Student: What surface of the target does this binder cover?

Tutor: The target is a GIY-YIG nuclease family protein from a Calditrichota bacterium. The binder, a nanobody, covers a strand rich in aromatic residues, a neighbouring helix and nearby loops. Every structure and outcome here is computed, not measured.

Student: The target sequence is: MDYVVYILRSLRTGRYYCGHTQDLFRRFLEHGRGKSRSTRSGVPWALVWWEYHRSRSEAVRREQEIKSRGIARFLQEQGMEQ

The starting nanobody is: QVQLQESGGGLVQPGGSLRLSCAASGSISSVNAFGWYRQTPGNQRELVATIFGSDITTYADSLKGRFTISRENAENTVYLQMNSLKPEDTAIYYCKYIGNSGYGPSVAYWGQGTQVTVSS

The two are predicted to dock like this:
């Protein structure tokens, strides 16, 4: 069962959010509907990155790696923003 | 590799409409998203609208329901319908594609941009 590390960008604040899930489609809809307290203030959100991992431990490690780098900096290094 | 070709920009009077197209070709991933961005001189590109898959859309609040992003199922073409255009909508509009269907990083591609000018 695949795990997905994903990044959202707020169209309201310009802030980023990074998380992981086993169901990207359902989780993205939850964020857009304000179902998650951590992202509610930033609605509406755009999906700007996702990547697949085979295990939860890999996804958690990768999420922490991205957050430690700085989400915006990480995306710029991948050629996703600017 | 994905190639994007934008079209549909031009000069229009305030209150008018334009429909932008973004045709994608190449190795289109099964899971993908498209976005329309716009840019004015001296500013960063502003995200206008996104579509994830075939029908999950997100819009910037500044559009106030005037723009619609859509996608035809039989084509890898995404549209931006722009209604009630205002001079402040004048910008270069860019299409962006994001795809990922396997392990590893997402892949993104940008179009060349199409100019939209709304004259007062």
């Amino acid at each position: 069962m695949d795990y997905v590390v994903y990044i959202l960008r707020s169209l309201r604040t310009g802030r980023y959010y990074c998380g992981h899930t086993q169901d990207l489609f359902r989780r993205f809809l939850e964020h857009g509907r304000g179902k998650s307290r951590s992202t509610r203030s930033g609605v509406p959100w755009a999906l700007v990155w996702w990547e697949y991992h085979r295990s939860r431990s890999e996804a958690v490690r990768r999420e922490q790696e991205i957050k430690s780098r700085g989400i915006a900096r990480f995306l710029q290094e991948q050629g996703m923003e600017q | 590799q994905v190639q994007l070709q934008e079209s549909g920009g031009g000069l229009v009077q305030p209150g008018g409409s334009l429909r932008l197209s973004c045709a994608a070709s190449g190795s289109i991933s099964s899971v993908n998203a498209f976005g329309w961005y716009r840019q004015t001189p001296g500013n960063q590109r502003e995200l206008v609208a996104t579509i994830f898959g075939s029908d999950i859309t997100t819009y910037a609040d500044s559009l106030k329901g005037r723009f619609t992003i859509s996608r035809e199922n039989a084509e890898n073409t995404v549209y931006l319908q722009m209604n009630s255009l205002k001079p402040e909508d004048t910008a270069i509009y860019y299409c962006k594609y994001i795809g990922n269907s396997g392990y590893g990083p997402s892949v993104a591609y940008w179009g060349q941009g199409t100019q939209v000018t709304v004259s007062s």

Numbering is sequential along each chain. The first step puts tryptophan in place of binder Ile56, which packs on target Phe25, Phe28 and Leu29, and glutamine in place of Tyr103, which hydrogen-bonds to target Asp2 and lies against Tyr52, His53 and Arg54. Does the modelled complex tighten or loosen?

Tutor: The modelled complex loosens, so the start remains the running best. Trp56 misses target Phe25, and Gln103 only grazes Tyr52 and Arg54. Either loss could be responsible.

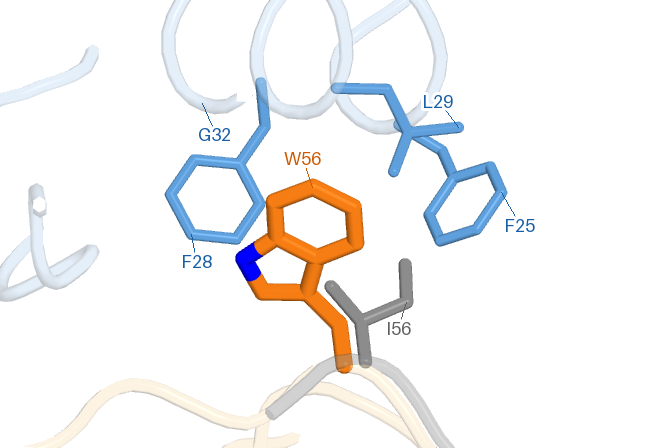
Tryptophan in place of Ile56 near target Phe25, Phe28 and Leu29, with the old side chain gray, the new one orange and target residues blue. The close-ups each come from a single predicted structure, whose polar contacts are dashed; only those that persist from model to model count as bonds in the text.

Student: Next come asparagine in place of Ile56, on that helix, and proline in place of Gly99, which brushes target Trp50. Is predicted binding tighter, looser or the same?

Tutor: Much looser in the prediction, with no reliable placement of the binder. A polar amide may suit the greasy helix poorly, or proline may distort the CDR3 loop.

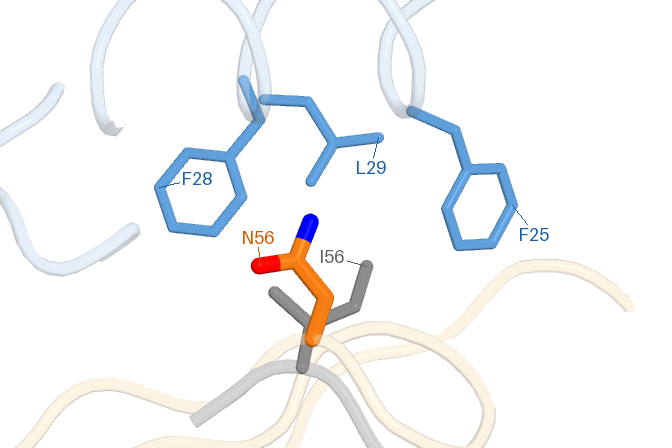
Asparagine in place of Ile56, with target Phe25, Phe28 and Leu29.

Student: Would you expect isoleucine in place of Val31, which rests on target Trp50 from CDR1, to destabilise the complex?

Tutor: No, predicted stability stays about the same, and the start is kept. Isoleucine touches the same ring, so its extra carbon seems to add little.

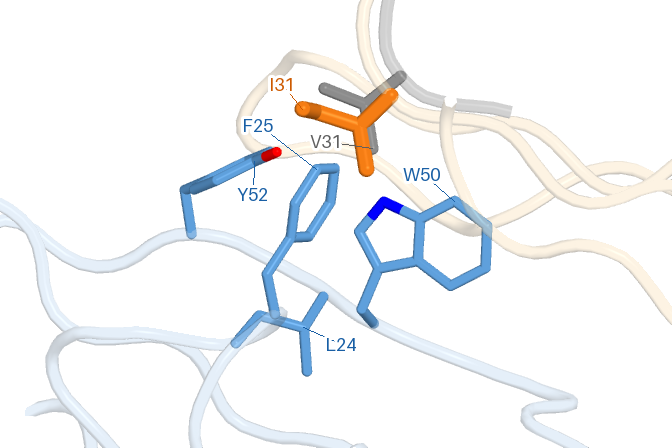
Isoleucine in place of Val31, with target Phe25, Trp50 and Tyr52.

Student: Binder Phe52, in CDR2, nestles among target Leu24, Phe25, Phe28 and Leu47. Could tryptophan in its place, with phenylalanine in place of Tyr103 beside target Asp2, boost predicted binding?

Tutor: No, predicted binding falls. Both rings keep their neighbours, but Phe103 has no hydroxyl to bond with Asp2, and binder Ile56 leaves target Leu29. The lost bond or the bulkier tryptophan may be to blame.

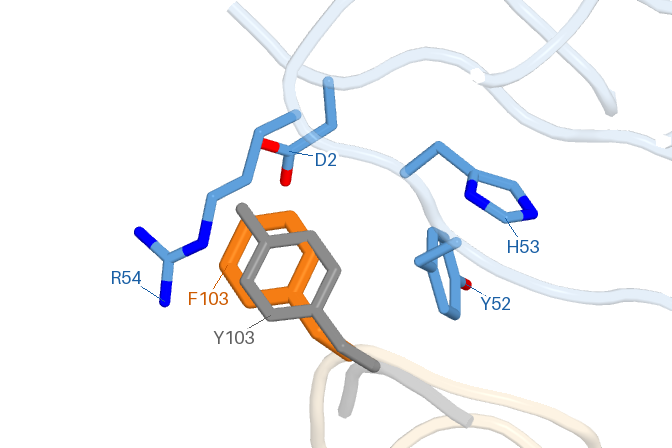
Phenylalanine in place of Tyr103, with target Asp2, Tyr52, His53 and Arg54.

Student: Binder Thr58 touches target Leu11, Pro44 and Trp45, bonding to Trp45's backbone. Ser106 touches target Trp49 and bonds to Trp50's backbone. With phenylalanine in place of each, is the binder better, worse or equivalent?

Tutor: It is predicted to be far worse, and its position becomes uncertain. Large rings probably fit badly where small polar residues meet the target's backbone, though either change could dominate.

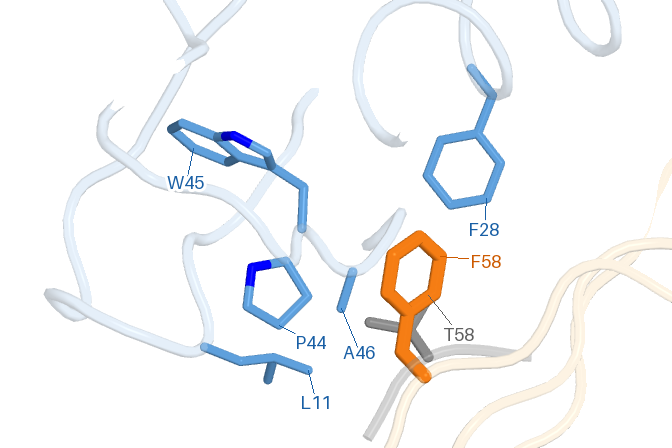
Phenylalanine in place of Thr58, with target Leu11, Pro44 and Trp45.

Student: Take isoleucine in place of Val31, on target Trp50, with glycine in place of Tyr103, on Asp2 and Tyr52 through Arg54. Does the modelled complex tighten or loosen?

Tutor: It is predicted to loosen. Ile31 stays on Trp50, while Gly103 hardly reaches Tyr52. Since the isoleucine alone is neutral here, removing the tyrosine side chain is the likely cause.

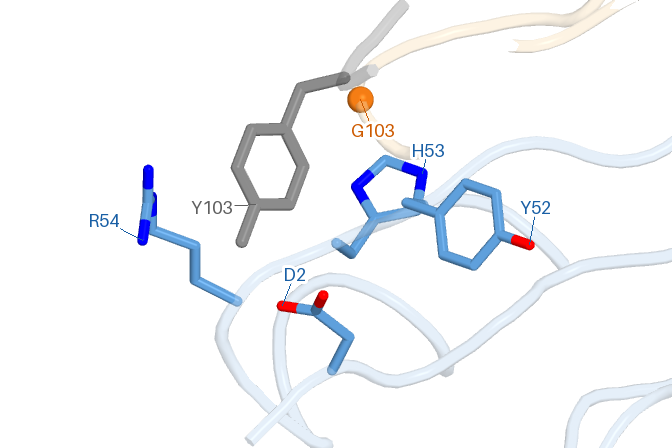
Glycine in place of Tyr103, with target Asp2, Tyr52, His53 and Arg54.

Student: What is the verdict on methionine in place of Ile98, a CDR3 residue against target Val48 and Trp50?

Tutor: Predicted binding is tighter, and this becomes the running best. Met98 keeps both contacts and reaches target Met80, although binder Lys96 loses its bond to that residue's backbone. A longer, flexible side chain may fill this hydrophobic space better. In this model, binder Val31 sits against target Phe25.

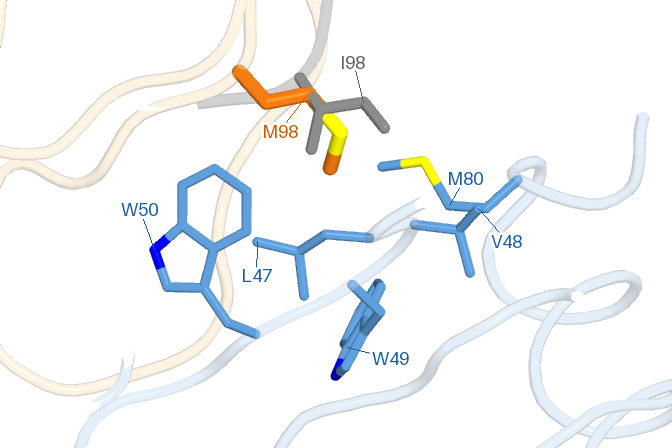
Methionine in place of Ile98, with target Val48, Trp50 and Met80.

Student: With Met98 carried forward, would you expect isoleucine in place of Val31, on target Phe25, and leucine in place of Phe52, in the hydrophobic cluster around Phe28, to destabilise the complex?

Tutor: Yes, it is predicted to be much less stable, with no dependable binding arrangement. Leucine may underfill the cluster, but the two changes cannot be separated here.

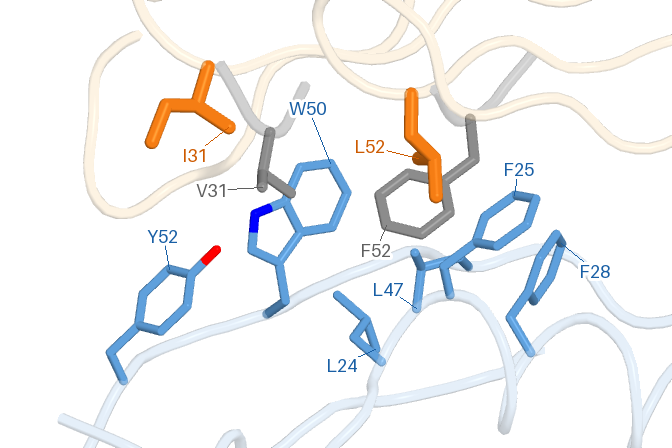
Leucine in place of Phe52 and isoleucine in place of Val31, with target Leu24, Phe25, Phe28, Leu47 and Trp50.

Student: Binder Gly104 forms a backbone-to-backbone hydrogen bond with target Tyr52. Could arginine in its place boost predicted binding, together with leucine in place of Phe52 in that cluster?

Tutor: No, predicted binding drops sharply. Leu52 misses target Leu24, and Arg104 loses the bond, only skimming Glu51 and Tyr52. Binder Thr58 also leaves target Leu11, and binder Asn100 stops packing on Trp50, suggesting a wider disturbance.

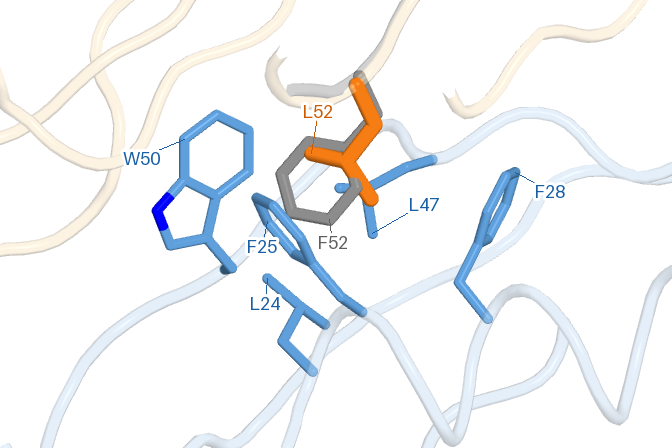
Leucine in place of Phe52, with target Leu24, Phe25, Phe28 and Leu47.

Student: Evaluate isoleucine in place of Val31, against target Phe25, as the only change to the running best.

Tutor: It is a far worse binder in the prediction, with no trustworthy placement. The same change is neutral in the starting design, so context seems to matter. The contacts do not explain so large a drop.

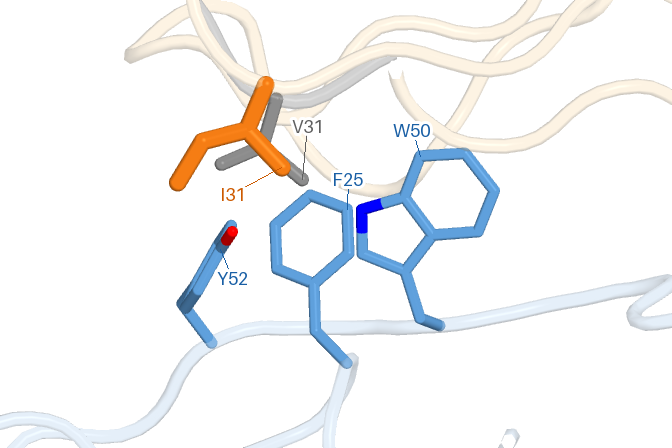
Isoleucine in place of Val31, laid onto the earlier design's pose, with target Phe25, Trp50 and Tyr52.

Student: Does tryptophan in place of Val31, again at target Phe25, tighten or loosen the modelled complex?

Tutor: It loosens the modelled complex greatly, leaving the binder's position unresolved. With isoleucine also faring badly, this version of the design may have little room there.

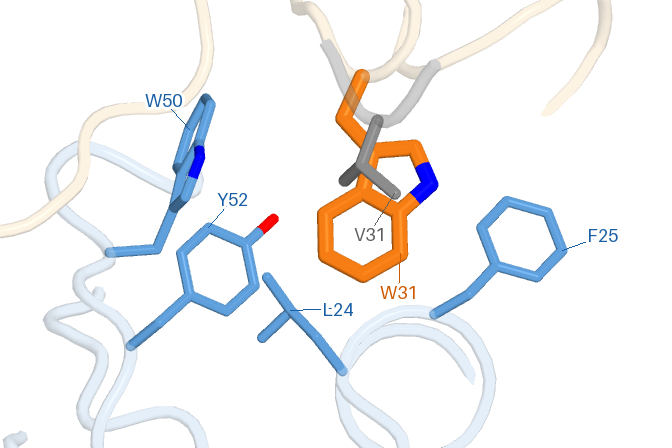
Tryptophan in place of Val31, with target Leu24, Phe25, Trp50 and Tyr52.

Student: What about arginine in place of Gly104 alone, at the backbone bond to target Tyr52: tighter, looser or the same?

Tutor: Much looser, by prediction. Arg104 makes no lasting contact, even with acidic target Glu51 nearby. Glycine probably lets the loop approach closely enough for the backbones to pair.

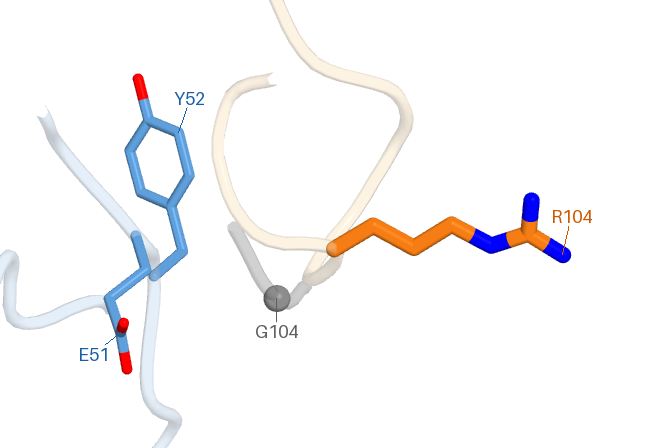
Arginine in place of Gly104, with target Glu51 and Tyr52.

Student: Would you expect destabilisation from leucine in place of Phe52, in the cluster, with valine in place of Tyr103, here lying on target Tyr52, His53 and Arg54?

Tutor: Yes, a large one is predicted, and no convincing arrangement emerges. Both changes swap a broad ring for a smaller side chain, probably sacrificing packing, but their shares are unknown.

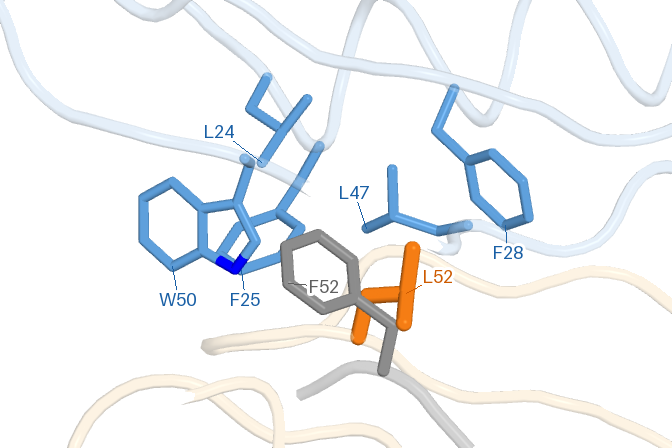
Leucine in place of Phe52, with target Leu24, Phe25, Phe28 and Leu47.

Student: Could tryptophan in place of Ile56 alone, against target Phe25, Phe28 and Leu29, boost predicted binding?

Tutor: No, it is predicted to reduce binding a great deal. Trp56 keeps Phe28 and Leu29 but again misses Phe25. This patch seems to need a compact shape as well as hydrophobicity.

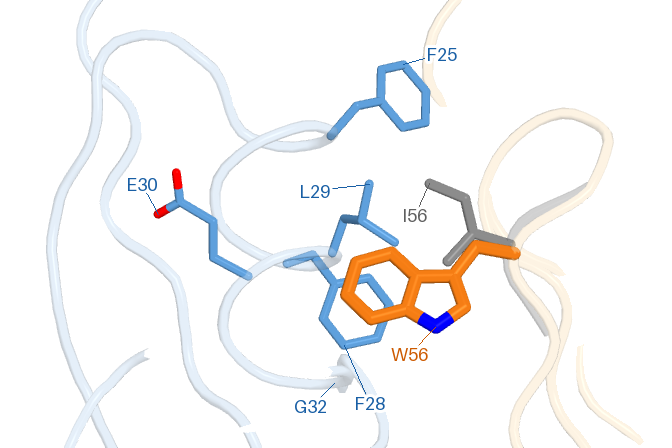
Tryptophan in place of Ile56, with target Phe25, Phe28 and Leu29.

Student: Evaluate lysine in place of Tyr103, on target Tyr52 through Arg54, with isoleucine in place of Pro105, on target Trp49.

Tutor: The binder is predicted to be far worse. Ile105 keeps Trp49 and adds target Glu51, but Lys103 finds no stable partner. Its positive charge may sit poorly near Arg54, or the loop may need proline's rigidity.

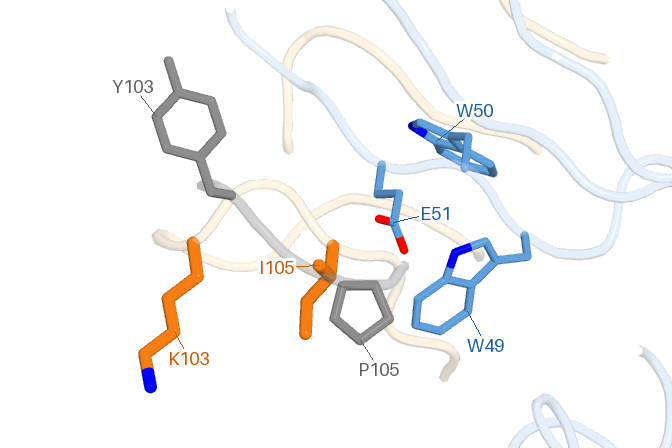
Lysine in place of Tyr103 and isoleucine in place of Pro105, with the old binder laid onto the new pose, near target Trp49, Trp50 and Glu51.

Student: Consider isoleucine in place of Val31, on target Phe25, and glutamine in place of Ala33, on target Trp50. Does the modelled complex tighten or loosen?

Tutor: It is predicted to tighten greatly, giving a new running best. Ile31 lies on Trp50, and Gln33 packs there too while hydrogen-bonding to target Leu47's backbone. Binder Thr58 loses its packing on target Leu11, Pro44 and Trp45. Glutamine's length and amide plausibly anchor CDR1 to the strand. Isoleucine alone does not help, but glutamine is untested alone, so the gain belongs to the pair.

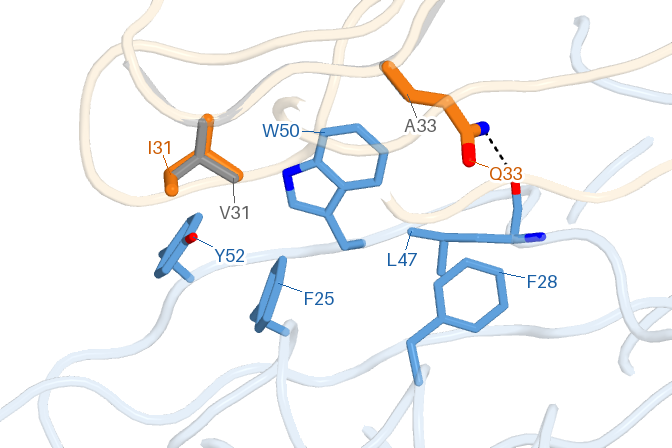
Isoleucine in place of Val31 and glutamine in place of Ala33, with target Phe25, Leu47 and Trp50.

Student: From there, what is the verdict on isoleucine in place of Gln33, bonded to target Leu47, and phenylalanine in place of Tyr103, bonded in this design to target Asp2?

Tutor: Predicted binding is much looser. Ile33 packs on Leu47 and Trp50, and Phe103 keeps the tyrosine's neighbours, but both hydrogen bonds disappear. Binder Ala108 also leaves target Met80. Packing apparently cannot replace one or both of those bonds.

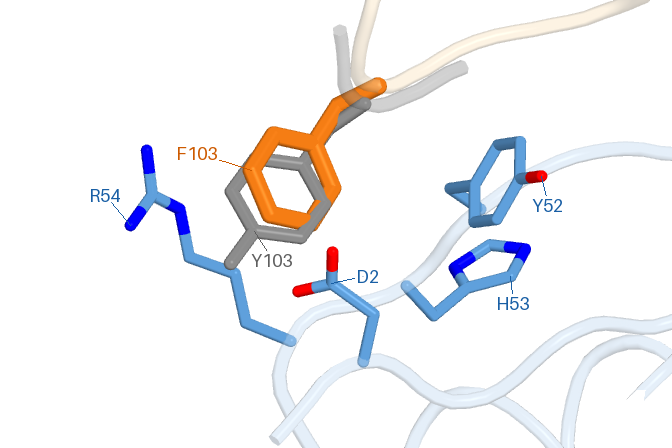
Phenylalanine in place of Tyr103, with target Asp2, Tyr52, His53 and Arg54.

Student: Which design is best overall?

Tutor: The one carrying Ile31, Gln33 and Met98, predicted to bind far better than the start, with a confidently modelled interface: QVQLQESGGGLVQPGGSLRLSCAASGSISSINQFGWYRQTPGNQRELVATIFGSDITTYADSLKGRFTISRENAENTVYLQMNSLKPEDTAIYYCKYMGNSGYGPSVAYWGQGTQVTVSS

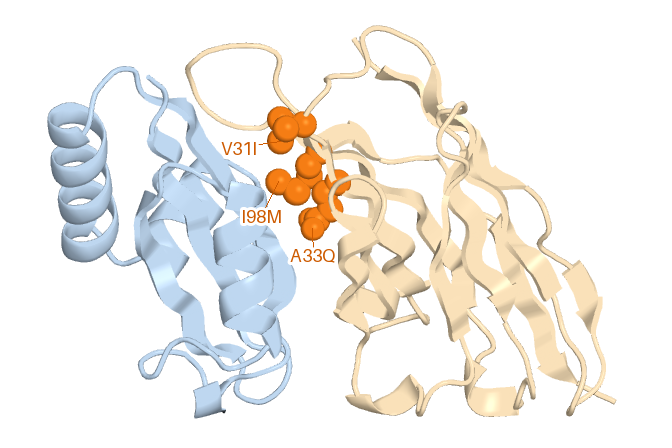
The final complex, with the target pale blue, the binder pale orange and side chains that differ from the start as orange spheres.

Student: So what does this target want from a binder?

Tutor: The predictions favor hydrophobic cover combined with hydrogen bonds to the strand's backbone. Around target Trp50, they favor flexible Met98 and the pairing of Ile31 with Gln33, whose amide reaches Leu47. On the target helix, they favor aromatic Phe52 and compact Ile56. Along the strand, small binder residues Thr58, Gly104 and Ser106 bond to target Trp45, Tyr52 and Trp50 respectively, while binder Tyr103 offers a ring to Tyr52 through Arg54 and a hydroxyl to Asp2.

They argue against tryptophan at binder positions 31 or 56, arginine at 104, and isoleucine at 31 without its glutamine partner. Replacing Phe52, Thr58, Tyr103 or Ser106 also looks unfavorable, though that evidence comes only from combined changes.